Researcher: The surface this minibinder covers on 4-hydroxybenzoyl-CoA thioesterase, from Betaproteobacteria, combines an exposed strand edge with a neighbouring helix and loops rich in aromatic residues.

The target is: MTRQVIYTVRVEFGDCDPAGIVWFPNFFRWIDAASRHFFAERGVPRWEETAQTLGVIGTPLVDTHTRFVKSASYGDTLAIAVAIPEWRDKSFLQTYRVKRGDDLILECEEVRIFAAKREGGGIRAVPIPPEIRQLCE

The starting binder is: SRLRRIVRELAEFFMSKVQAGYLRLRLEPPLAMVDRQAEDFRLVLEEMVRRGFTRNPGSSVSLRRVGPNELELVLRRR

Predicted starting complex, target first:
Amino acid sequence: MTRQVIYTVRVEFGDCDPAGIVWFPNFFRWIDAASRHFFAERGVPRWEETAQTLGVIGTPLVDTHTRFVKSASYGDTLAIAVAIPEWRDKSFLQTYRVKRGDDLILECEEVRIFAAKREGGGIRAVPIPPEIRQLCE
Amino acid sequence: SRLRRIVRELAEFFMSKVQAGYLRLRLEPPLAMVDRQAEDFRLVLEEMVRRGFTRNPGSSVSLRRVGPNELELVLRRR
Repeated sequence: MTRQVIYTVRVEFGDCDPAGIVWFPNFFRWIDAASRHFFAERGVPRWEETAQTLGVIGTPLVDTHTRFVKSASYGDTLAIAVAIPEWRDKSFLQTYRVKRGDDLILECEEVRIFAAKREGGGIRAVPIPPEIRQLCE
Repeated sequence: SRLRRIVRELAEFFMSKVQAGYLRLRLEPPLAMVDRQAEDFRLVLEEMVRRGFTRNPGSSVSLRRVGPNELELVLRRR
């Protein structure tokens, strides 16, 4: 029903504290990359291209709820399952489940908008292009 | 030190995510999170409040405890 894409990360030495435990902010870096990976895997053109063709410059983050369940360590392979279970008019809910094998490490829910440049500067939320939604469903 | 560098990098990372002028993060660290990660978590968030204000004039960062195991960080950019 809901399309899922897996983004895989191998935890490297530089991702960890001295005890070899993942330094928690790196999860946010990986989640951001996983969001981009989802759209690429679904065949959505890069935001530079959609800015030219559709006026959409990207999907800025406006809200996140992140629950840390277990630590991860140097040498772990993490699978980040990405999905978009809810589409609204100008925003969507993007979810992430980070696992090491069967172990749940972290859950994250993000609210993102589809954005265009505003006249006079800044950005504004715009209706989600149907062609993009169709690719990602 | 390494902690100071990490704090600076994370503050800059989260401020870069405030593209819409506003970002809310609600974070629930595990109750069983080891002491060092929990203290680092708090120190990083507190330093982000300090650095966000000094590095981005007109911007604000606030940190609040909104539940027994939940922190709220709100970032605004002008």

Modeller: The binder pairs its first strand with that edge and lays two helices over the aromatic patch. All structures and binding changes here are computed predictions, not observations.

Researcher: What comes of editing the binder's arginine 26 to tyrosine and proline 29 to leucine?

Modeller: The modelled interaction gets much stronger, and this variant becomes the working design. Loop residue Pro29 only grazes the target's Phe68, whereas leucine nestles against both Phe24 and Phe68. Position 26 keeps its contacts, so the added hydrophobic packing is a plausible explanation, though neither edit is tested alone.

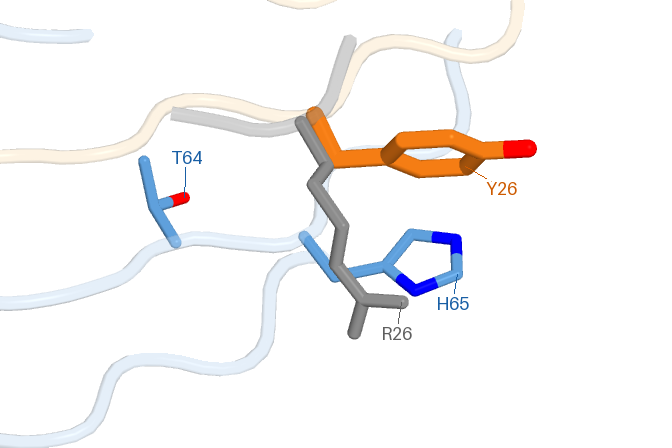
Arginine 26 to tyrosine beside Thr64 and His65, with the old side chain gray, the new one orange and target residues blue. The close-ups each come from a single predicted structure, whose polar contacts are dashed; some don't hold up in repeat predictions, and the text doesn't count them.

Researcher: And arginine 5 to glutamine with phenylalanine 13 to glutamate?

Modeller: That is predicted to be very damaging, with no reliable placement of the binder. In the working design's first helix, Arg5 hydrogen-bonds to the target's Gly14 backbone, and Phe13 lies against target Phe28, Arg29 and Asp32. Glutamate may both forfeit that packing and repel Asp32.

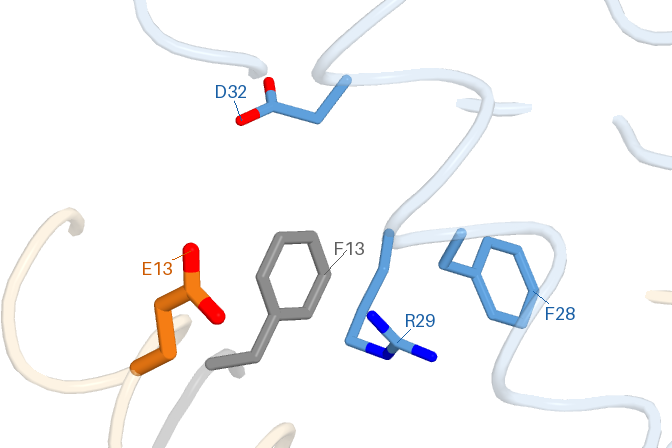
Phenylalanine 13 to glutamate, near target Phe28, Arg29 and Asp32.

Researcher: On the strand, leucine 25 to tryptophan and glutamate 28 to leucine?

Modeller: The modelled interaction gets much weaker. Trp25 adds a hydrogen bond to target Thr64, but Leu28 loses glutamate's hydrogen bond to target His65 and a backbone bond to Thr66, suggesting loosened strand pairing.

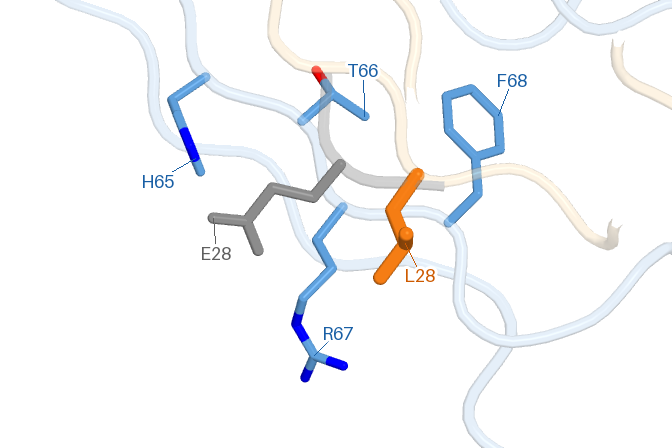
Glutamate 28 to leucine, alongside target His65 through Phe68.

Researcher: What about leucine 10 to isoleucine and arginine 24 to methionine?

Modeller: Together they are predicted to be damaging. Ile10 touches the same target residues as leucine. Met24 keeps the backbone pairing but, being uncharged, loses the salt bridge to target Asp63, which is the likelier cost.

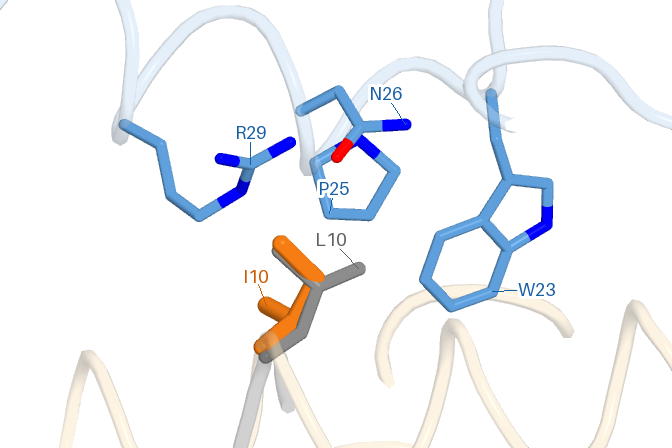
Leucine 10 to isoleucine, among target Trp23, Pro25, Asn26 and Arg29.

Researcher: Leucine 23 to isoleucine, with arginine 24 to asparagine?

Modeller: A much weaker modelled interaction results. The bridge to target Asp63 goes again, and Ile23 retains target Leu61 but loses Val62. Branching nearer the backbone may fit this spot poorly.

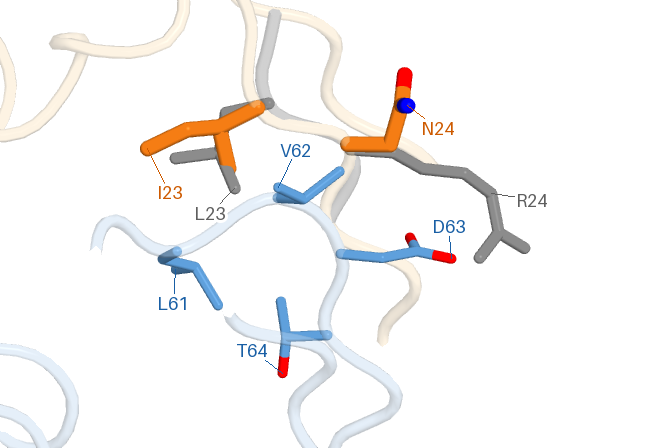
Arginine 24 to asparagine and leucine 23 to isoleucine, opposite target Leu61 through Thr64.

Researcher: How do tyrosine 22 to tryptophan and leucine 23 to tyrosine fare?

Modeller: They are predicted to be highly damaging. Position 22 hardly reaches the target with either ring. Tyr23 loses target Val62, and the binder's Arg24 no longer lies snugly against Asp63, so the extra bulk may disturb the strand.

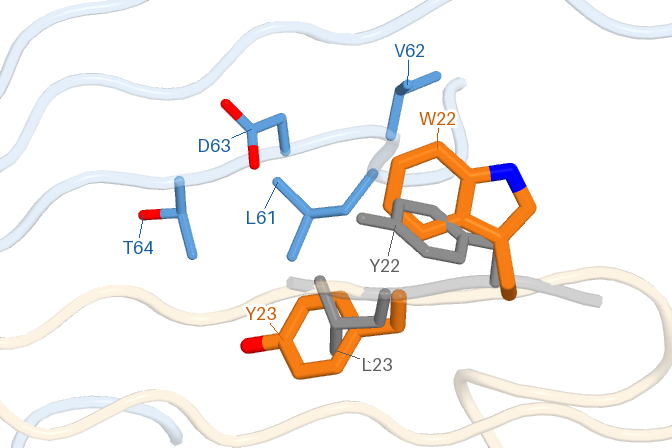
Leucine 23 to tyrosine and tyrosine 22 to tryptophan, opposite target Leu61 through Thr64.

Researcher: Glutamate 28 to tryptophan and methionine 33 to aspartate?

Modeller: The modelled interaction weakens sharply. Trp28 preserves the backbone pairing but not the hydrogen bond to target His65. In the second helix, short, charged Asp33 gives up methionine's contact with target Phe68. Either loss could matter.

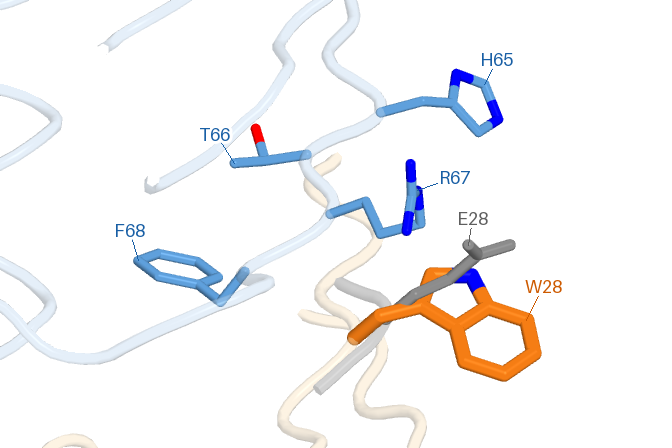
Glutamate 28 to tryptophan, alongside target His65 through Phe68.

Researcher: Suppose the edits are phenylalanine 13 to aspartate and glutamate 28 to aspartate?

Modeller: The prediction is severe damage, and the binder's position is too uncertain for contacts to be read. Asp13 would bring an acid near target Asp32, while the shorter Asp28 might not reach His65.

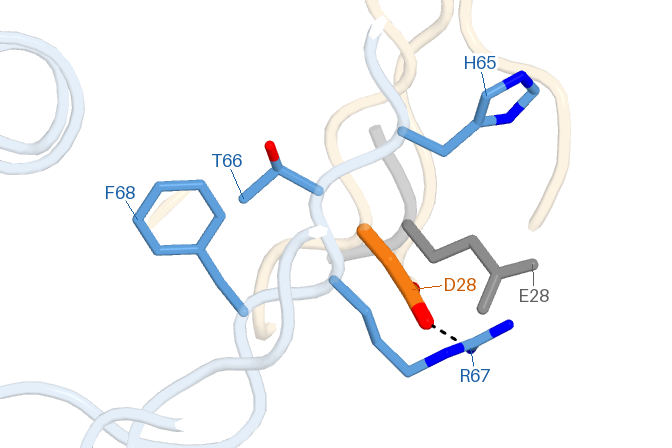
Glutamate 28 to aspartate, alongside target His65 through Phe68.

Researcher: Glutamine 19 to tryptophan with leucine 27 to isoleucine?

Modeller: This variant is predicted to be tolerated, with no clear change, so the working design stays. Loop residue Trp19 extends beyond target Pro60 to Ile57, Gly58, Ala115 and Ile123, while Ile27 still meets target Phe28. The contacts don't explain why the wider footprint brings no gain.

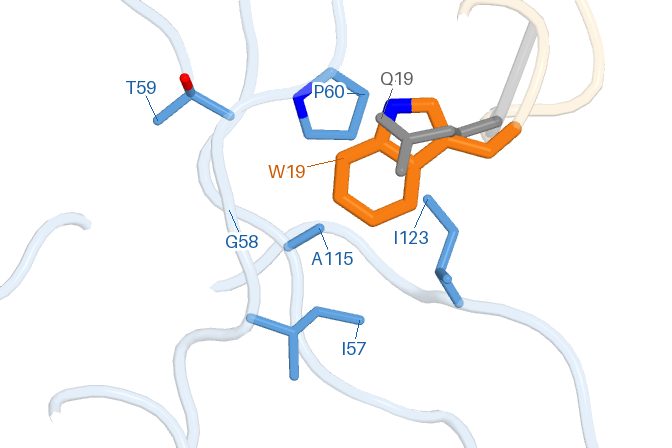
Glutamine 19 to tryptophan, near target Ile57 through Pro60, Ala115 and Ile123.

Researcher: And phenylalanine 13 to isoleucine with methionine 33 to alanine?

Modeller: The modelled interaction gets far weaker. Ile13 keeps only target Arg29, losing Phe28 and Asp32, and Ala33 falls short of target Phe68. Both remain nonpolar, which suggests that size and shape count too.

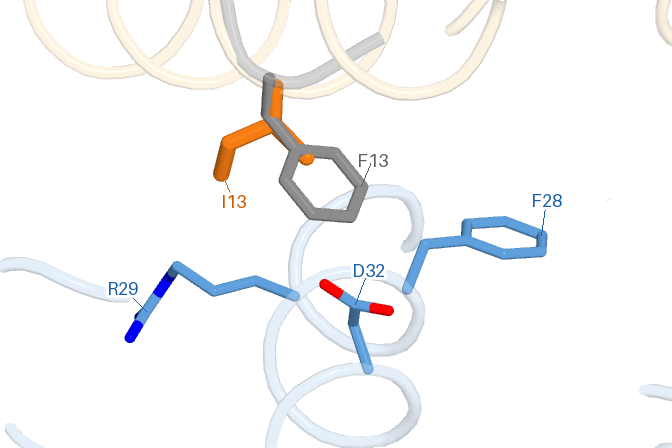
Phenylalanine 13 to isoleucine, near target Phe28, Arg29 and Asp32.

Researcher: Arginine 24 to methionine, this time with phenylalanine 41 to leucine?

Modeller: The pair is predicted to be damaging. The salt bridge to target Asp63 disappears, and the smaller Leu41, in the second helix, keeps target Phe24 but loses Pro25 and Phe28.

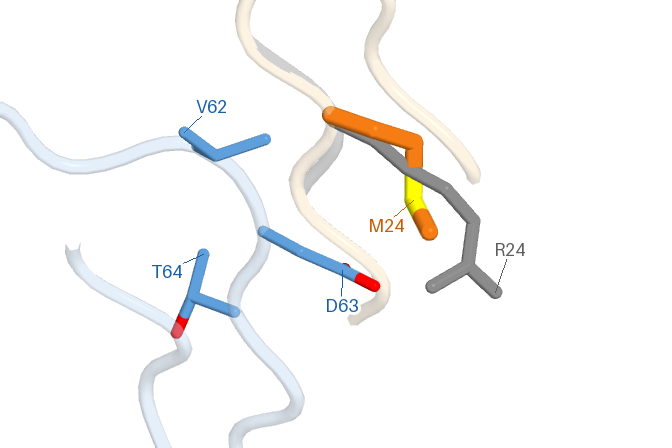
Arginine 24 to methionine, opposite target Val62, Asp63 and Thr64.

Researcher: What of tyrosine 26 to arginine and glutamine 37 to methionine?

Modeller: These are predicted to be advantageous, and both enter the working design. The restored Arg26 makes the same backbone bonds to target Thr64 and Thr66 and still rests on His65. Gln37 touches target Phe24, while methionine reaches Phe68 too; a flexible nonpolar chain plausibly suits those rings. The binder's Met33 and Arg36 also gain contact with Phe24 as Leu29 loses it.

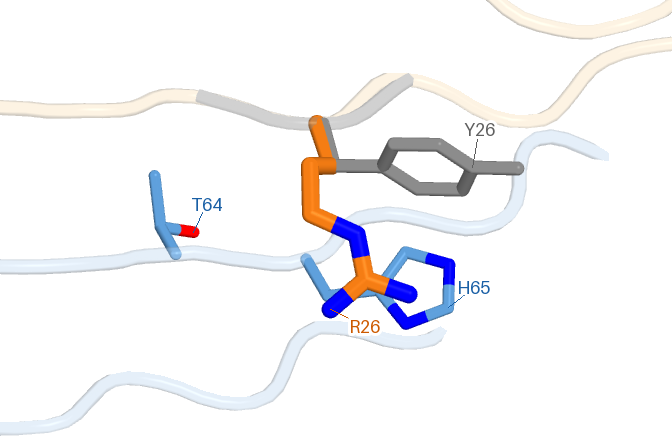
Tyrosine 26 to arginine, beside target Thr64 and His65.

Researcher: Isoleucine 6 to proline and phenylalanine 41 to glutamine?

Modeller: The modelled interaction becomes much weaker. Gln41 forms hydrogen bonds to target Asp17 and the Phe24 backbone, but abandons Pro25 and Phe28. Pro6 still touches target Trp23, yet proline lacks a backbone hydrogen-bond donor and may distort the first helix.

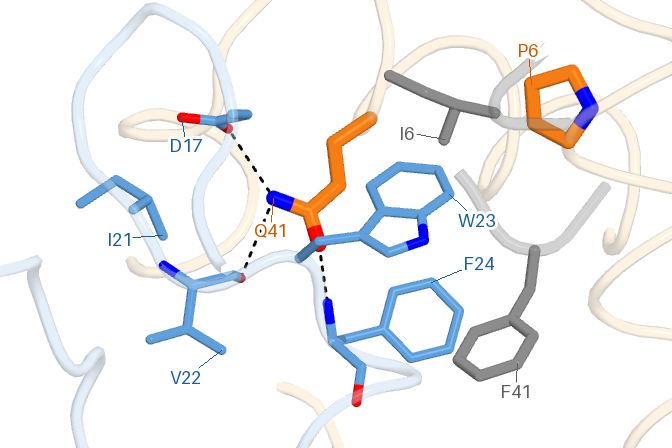
Phenylalanine 41 to glutamine and isoleucine 6 to proline, with the old binder overlaid on the new pose, near target Asp17 and Ile21 through Phe24.

Researcher: Glutamine 19 to tryptophan, now with leucine 27 to phenylalanine?

Modeller: They are predicted to be tolerated, leaving things about level, and aren't carried forward. Trp19 again spreads around target Pro60, and Phe27 meets target Phe28 as leucine does.

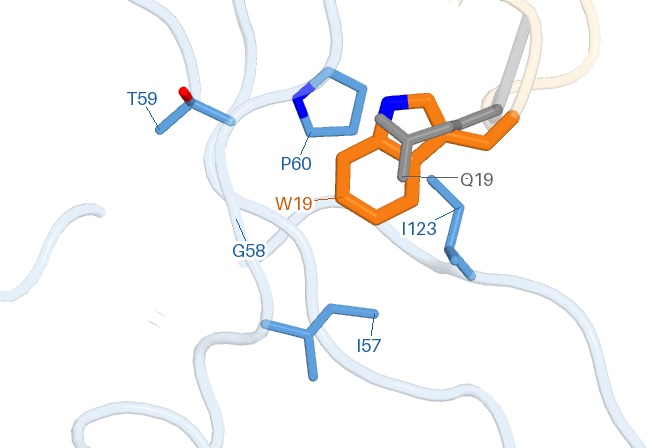
Glutamine 19 to tryptophan, near target Ile57 through Pro60 and Ile123.

Researcher: Phenylalanine 14 to methionine and arginine 36 to lysine?

Modeller: Here the modelled interaction gets weaker. Met14 loses the ring's hold on target Pro25 and Phe28. Lys36 preserves the salt bridge to target Asp17, but not arginine's hydrogen bond to the Val22 backbone. Even conservative edits can shed specific contacts.

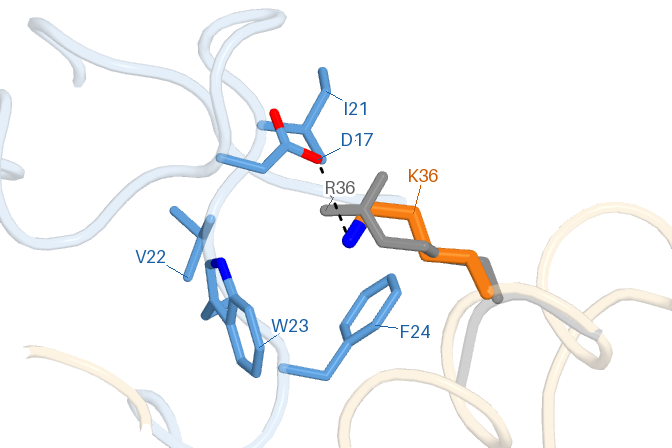
Arginine 36 to lysine, near target Asp17 and Ile21 through Phe24.

Researcher: How about phenylalanine 13 to asparagine and methionine 37 to tryptophan?

Modeller: That variant is predicted to be damaging. Asn13 trades the ring's packing for a hydrogen bond to target Asp32, and Trp37 keeps target Phe24 but loses Phe68. The new bond apparently doesn't compensate.

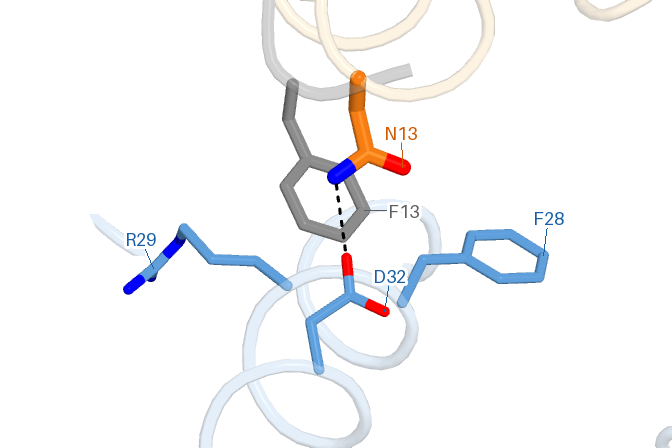
Phenylalanine 13 to asparagine, near target Phe28, Arg29 and Asp32.

Researcher: Alanine 20 to asparagine with tyrosine 22 to glutamate?

Modeller: The modelled interaction weakens. Loop residue Asn20 gains contact with target Gly122 and a hydrogen bond to the Ile123 backbone, while position 22 stays marginal. However, the binder shifts and its first helix rearranges around target Trp23, so the cause is hard to locate.

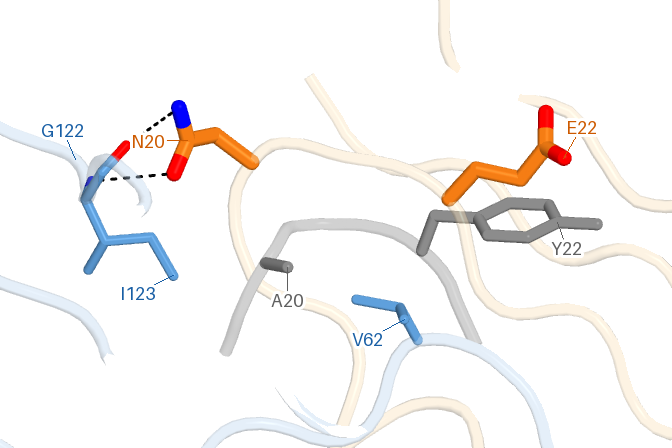
Alanine 20 to asparagine and tyrosine 22 to glutamate, near target Val62, Gly122 and Ile123.

Researcher: Which variant ranks highest overall?

Modeller: The one differing from the start by proline 29 to leucine and glutamine 37 to methionine, with much stronger predicted binding than the starting binder.

Its sequence is: SRLRRIVRELAEFFMSKVQAGYLRLRLELPLAMVDRMAEDFRLVLEEMVRRGFTRNPGSSVSLRRVGPNELELVLRRR

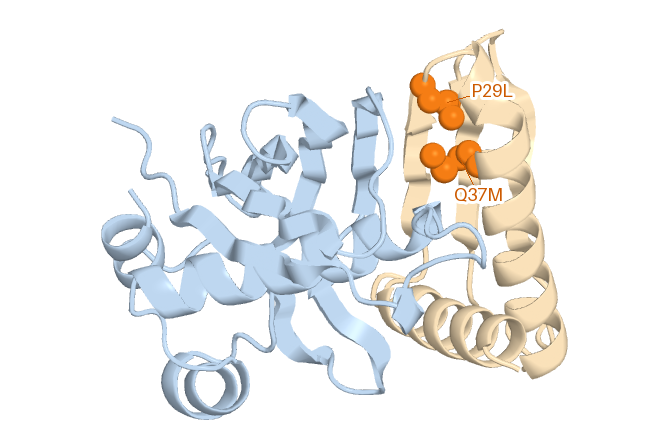
The whole final complex, with the target pale blue, the binder pale orange and side chains that differ from the start as orange spheres.

Researcher: So what does this target want from a binder?

Modeller: Since the edits come in pairs, individual preferences are inferences. The predictions favor a strand paired along target Val62 to Phe68, with the binder's Leu23 against Leu61 and Val62, its Arg24 bridging to Asp63 and its Glu28 hydrogen-bonding to His65. They also favor phenylalanines at binder positions 13, 14 and 41 around target Phe28, methionines at 33 and 37 against target Phe24 and Phe68, and arginine at 36 near target Asp17. Leucine seems preferable to proline at binder position 29, although its direct contacts vary, while 19 and 27 accept other hydrophobic residues without gain. Avoid acids facing target Asp32, proline within the first helix, losing the strand's charged partners, and trading aromatic packing for polar contacts.